The target is a barstar (barnase inhibitor) domain-containing protein from Bacillota.

Target sequence: MRQIEQLDISYTTRENRCSVFVGVCKSQELFEQYWEKDYDLLHNEYIGFEMGVDFGINTYDEDFAIMIWRKNLTAKIDELVEDAEIFDIDALKRLHPDGLDRPYNAIIVLDRVSYDGSIQEVQNETFGYFKFLGVFDSLQ

Starting binder sequence: GRFYIRVTVEEAKEIFEEYKDKMDDKIKEVFQKYIEEAKKTKNELILKDYVRYLIKKGIVEEEQ

All structures and binding outcomes here are computed predictions, with no experimental measurements behind them.

Problem: Is the Y34R candidate predicted to bind more strongly or more weakly than the starting design?

Solution: Much more weakly, so the starting sequence remains the working design. Y34, in the binder's second helix, packs against target L42 and hydrogen-bonds to its backbone. Arginine keeps that bond but rests on target Y46 instead, and binder K26, K33 and I46 also lose contacts. The aromatic ring probably helps seat the helix against L42.

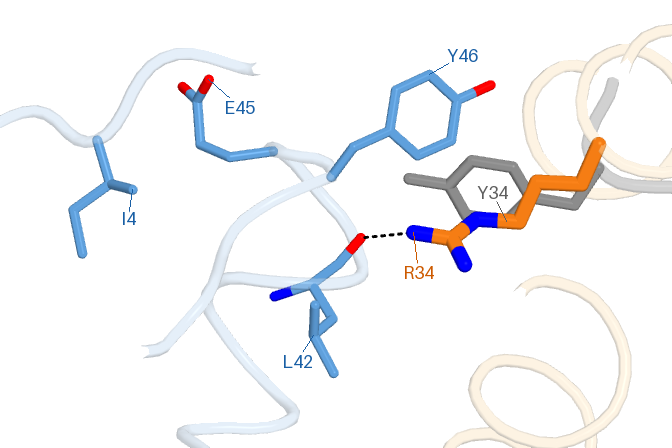
Y34R near target L42, E45 and Y46, with the old side chain gray, the new one orange and target residues blue. In every panel, a dashed line is a polar contact in that particular model; a bond that most other predictions lack is treated as absent in the text.

Problem: What would you expect if K26L/K48E were applied to the binder?

Solution: Expect far weaker binding, with no reliable modelled pose; the pair is dropped. K26, in the second helix, lies against target H43 and forms a salt bridge with E45. K48, in the third, forms salt bridges with target D61 and D63. Leucine removes a positive charge and glutamate puts a negative one beside acids, so either could be responsible.

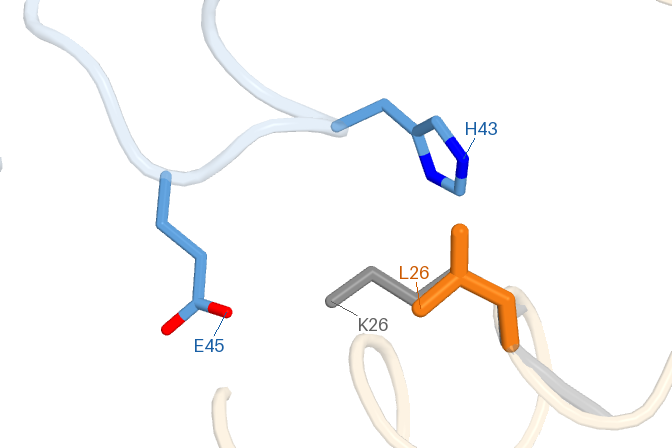
K26L laid onto the earlier design's pose, beside target H43 and E45.

Problem: If the working design acquires I27T, which way does predicted binding move?

Solution: Upward, and I27T is carried forward. Isoleucine and threonine at this second-helix position both only graze target H43. The visible change is next door, where binder K26 trades its salt bridge with target E45 for a hydrogen bond to N44. The benefit may be indirect, since the replaced residue's own contacts do not explain it.

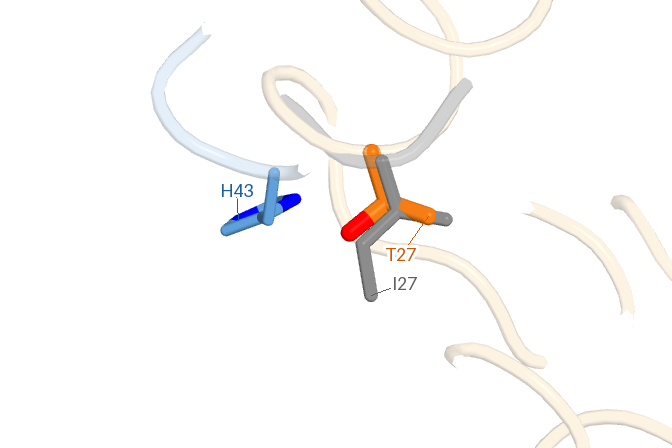
I27T beside target H43.

Problem: Does Y50V leave the predicted affinity intact?

Solution: No, it drops, and the tyrosine stays. From the binder's third helix, Y50 lies against target L42 and H43 and hydrogen-bonds to H43. Valine, short and without a hydroxyl, merely brushes target I47. The pose shifts: binder K26 and V30 settle near target L41, and K33 loses its salt bridge with target E45. Y50 appears to hold the binder in register.

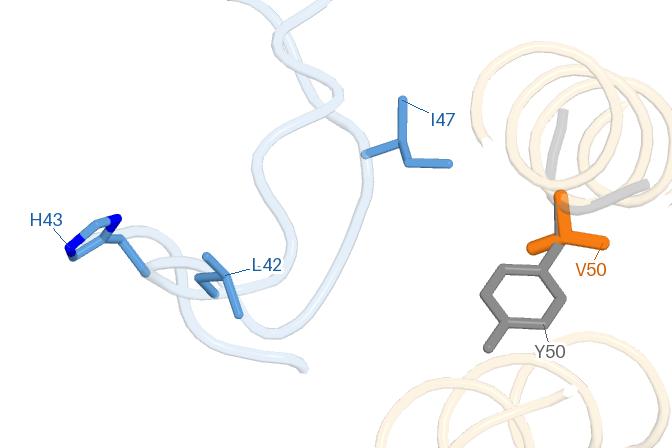
Y50V with target L42, H43 and I47.

Problem: In deciding what to keep, should we expect the D49A candidate to bind worse than the working design?

Solution: No, it is predicted to bind better, and D49A is kept. The third-helix aspartate makes a salt bridge with target K37, hydrogen-bonds to T59 and packs against Y39, but also sits close to the negative E62. Alanine only lightly touches K37, Y39, L42 and T59. Relief from charge repulsion, and from the cost of shielding a carboxylate from water, plausibly outweighs the lost bonds.

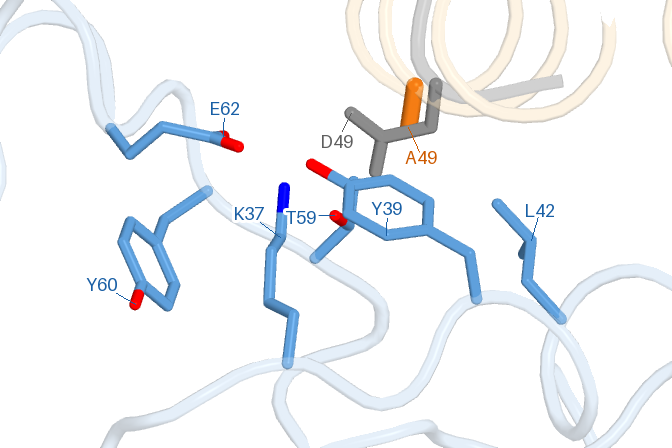
D49A among target K37, Y39, L42, T59 and E62.

Problem: Is K26L/L45R worth synthesizing if the goal is tighter predicted binding?

Solution: No, it is expected to bind far worse, and it finds no dependable pose. Leucine cannot make binder K26's hydrogen bond to target N44. Arginine puts a long, charged chain where L45, in the third helix, rests on target T13. K26L appears in both failed pairs so far, which makes it suspect without isolating it.

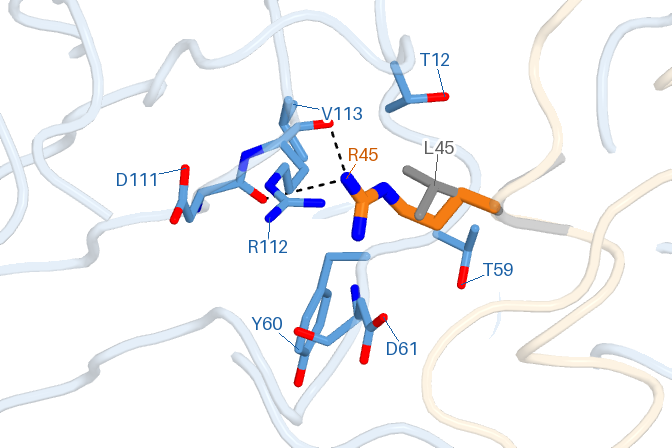
L45R near target T12, T59, D61 and R112.

Problem: Which better describes the R6Y candidate in the predictions, a stronger binder or a weaker one?

Solution: Neither; it is about equivalent and is not adopted. R6, in a loop near the binder's N-terminus, forms a salt bridge with target E15 but lies near the positive R112. Tyrosine gives up both attraction and repulsion and packs against T13 and R112, while binder I46 gains contact with target I4. These changes seem to balance.

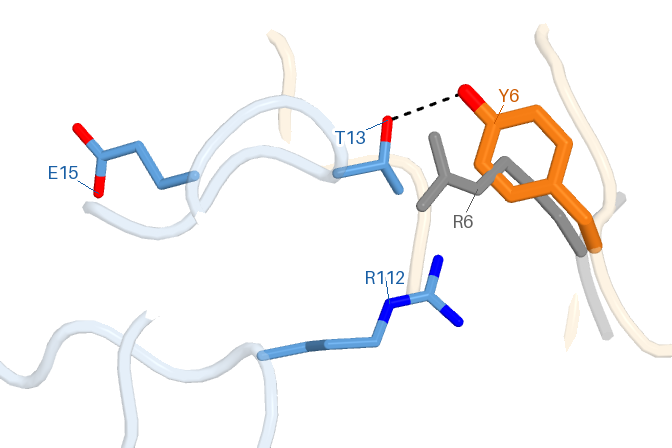
R6Y with target T13, E15 and R112.

Problem: What binding would you expect from L45Q/Y53L?

Solution: Expect it to be far weaker; no convincing complex emerges, and the pair is set aside. Both replacements are in the binder's third helix. Glutamine makes L45's contact site on target T13 polar, while leucine removes the ring with which Y53 covers target Y39 and H43. Lost packing is a reasonable explanation, but the two effects cannot be separated.

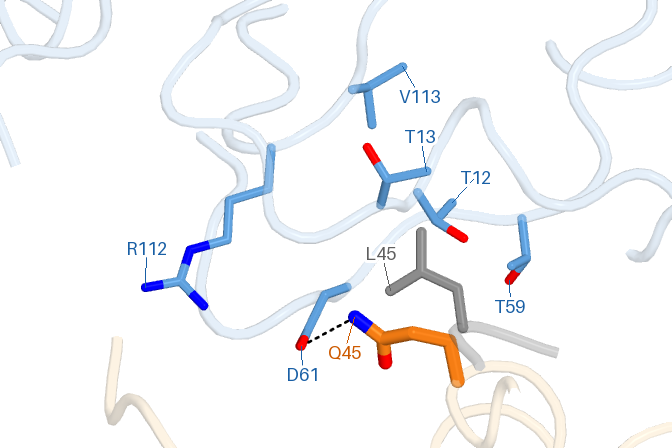
L45Q near target T12, T13, T59 and D61.

Problem: Suppose the working design acquires R6Y/V30F. Where does predicted binding go?

Solution: Sharply downward, with no trustworthy pose, so neither replacement is retained. R6Y alone made little difference, which points to V30F or to the combination. V30, in the binder's second helix, sits against target E45, where a phenyl ring may be too bulky.

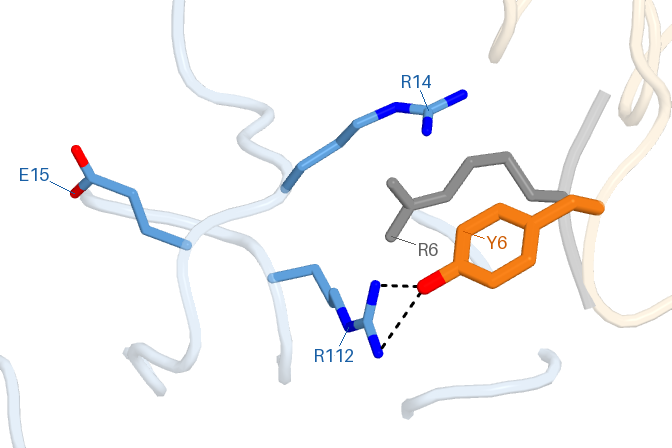
R6Y near target R14, E15 and R112.

Problem: Does predicted affinity hold with R6D?

Solution: Yes, it is essentially intact, and the working design keeps R6. Aspartate reverses the charge pattern: it forms a salt bridge with target R112 in place of E15, touches T13, and sits unfavorably near D61. Binder T41 also loses contact with target L7. Positive, negative and aromatic side chains fare alike at position 6, suggesting that it does little to distinguish these designs.

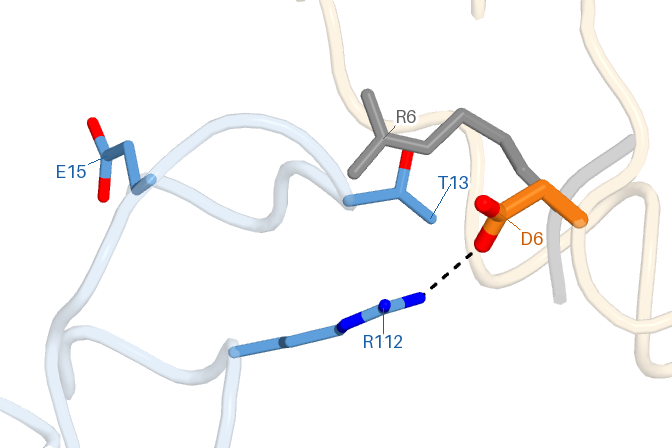
R6D with target T13, E15 and R112.

Problem: Should the K48H candidate be expected to bind worse than the working design?

Solution: Yes, far worse in the prediction, so K48 stays. Histidine still lies against target D61, but the lysine's salt bridges to D61 and D63 disappear. Being shorter and mostly uncharged at neutral pH, histidine is probably a poor partner for this acidic loop. The result also suggests that K48E could have contributed to the earlier K26L/K48E loss.

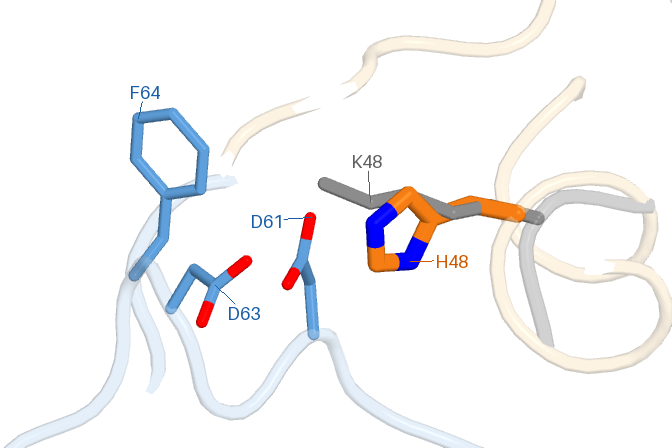
K48H beside target D61, D63 and F64.

Problem: Do the predictions make Y4Q/I46M worth synthesizing for tighter binding?

Solution: No, it probably binds worse, and it is passed over. Binder loop residue 4 only skims the target near D63, whether tyrosine or glutamine. In the third helix, methionine keeps I46's contact with target L42 and also reaches I4 and T59, while binder R6 no longer sits close to target R112. These contacts do not account for the decline, and neither replacement can be singled out.

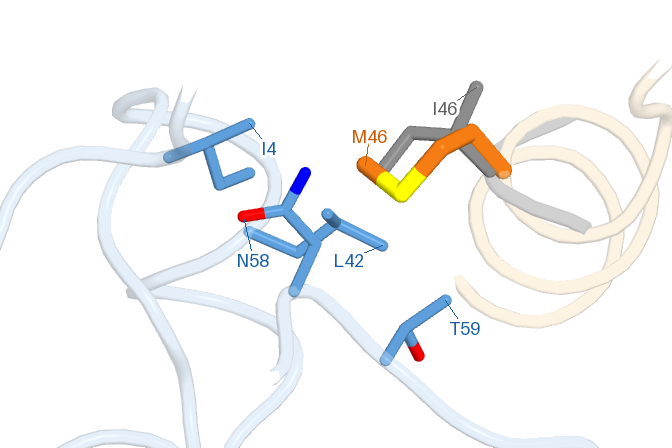
I46M among target I4, L42, N58 and T59.

Problem: Is the K40M candidate modelled as a stronger binder or a weaker one?

Solution: A much weaker one, lacking any reliable pose, so K40 is retained. This lysine in the binder's second helix makes no consistent contact with the target, so the contacts offer no explanation. Its charge might matter to the binder's fold or to overall attraction toward an acidic target, but that is conjecture.

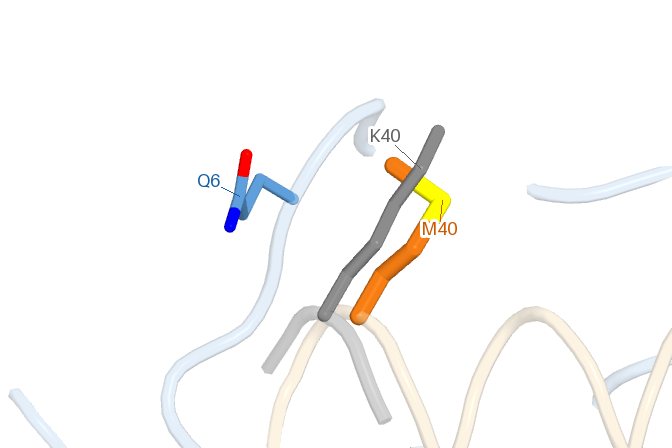
K40M near target Q6.

Problem: What would you expect if E37Y/K56I were introduced?

Solution: Expect stronger binding; both replacements join the working design. In the binder's second helix, E37 hardly reaches target I4, whereas tyrosine packs against Q6 and I9 and hydrogen-bonds to N58. In the third, isoleucine keeps K56's contact with target Y39 using a wholly nonpolar side chain. Binder T41 loses contact with target L7. The tyrosine's new interactions are a tempting explanation, but the credit belongs to the pair.

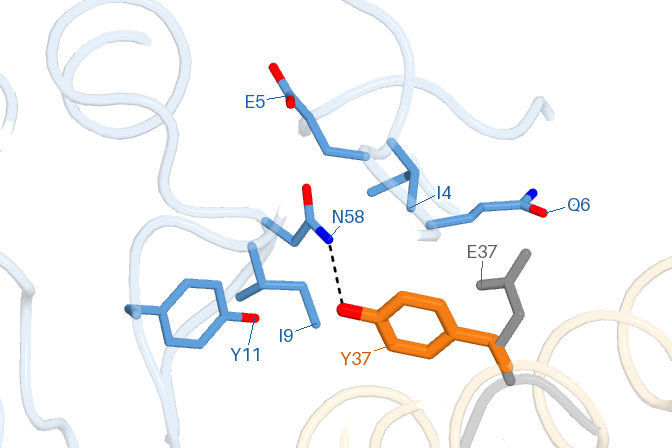
E37Y with target I4, Q6, I9 and N58.

Problem: With I5L added to the working design, which way does computed binding move?

Solution: It stays about flat, and I5 remains. The isoleucine, in the binder's N-terminal loop, rests on target F64; leucine makes only glancing contact with D61, F64 and R112. Close packing here seems not to be essential.

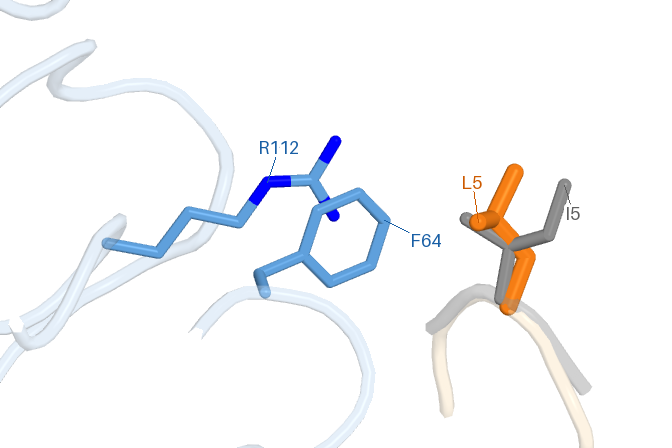
I5L beside target F64 and R112.

Problem: Does R52Y preserve the predicted affinity?

Solution: No, it falls steeply, no credible pose remains, and R52 is kept. From the binder's third helix, this arginine lies along target Y39 and forms salt bridges with E62 and D63. Tyrosine could offer packing but no positive charge, which this acidic loop appears to need.

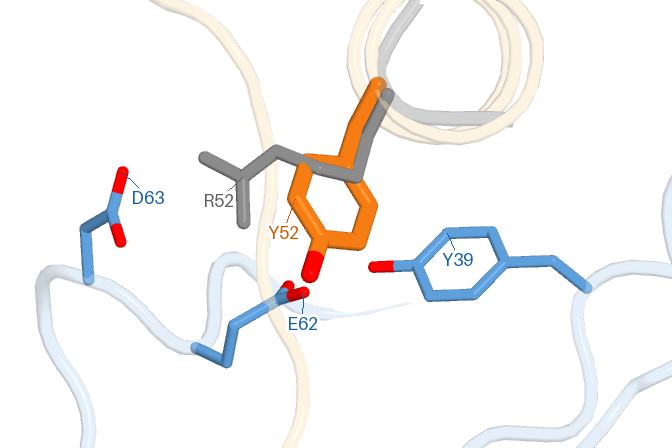
R52Y laid onto the earlier design's pose, near target Y39, E62 and D63.

The best design overall is I27T/E37Y/D49A/K56I. It is predicted to bind far better than the starting design, with a confidently modelled interface.

Final binder sequence: GRFYIRVTVEEAKEIFEEYKDKMDDKTKEVFQKYIEYAKKTKNELILKAYVRYLIIKGIVEEEQ

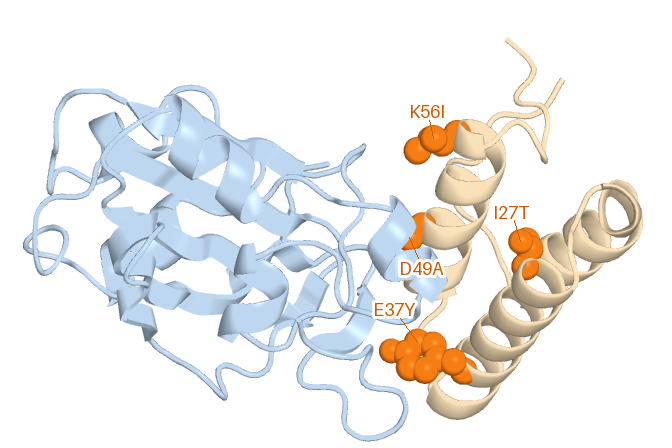
The final complex, with the target pale blue, the binder pale orange and side chains that differ from the start as orange spheres.

The predictions favor a binder that pairs positive charge with aromatic packing. Binder K48 and R52 meet the target's acidic D61, E62 and D63, and need long, positively charged side chains. Between them, position 49 does better with a small, neutral alanine than with aspartate. Binder Y34 and Y50 hold the target's L42 and H43, each supplying a ring and a hydrogen bond.

Around this core, the predictions favor threonine at binder position 27, and Y37 together with I56, which contact target Q6, I9 and N58, and target Y39, respectively. Binder K26, V30, L45, I46 and Y53 are sensible to preserve, though they were changed only in pairs. Positions 5 and 6 tolerate the single replacements tried.

The changes to avoid are removing the positive charges that face the acidic loop, giving up the tyrosines at 34 and 50, and probably adding bulk at 30. A residue without target contacts is not automatically free to change, as binder K40 shows.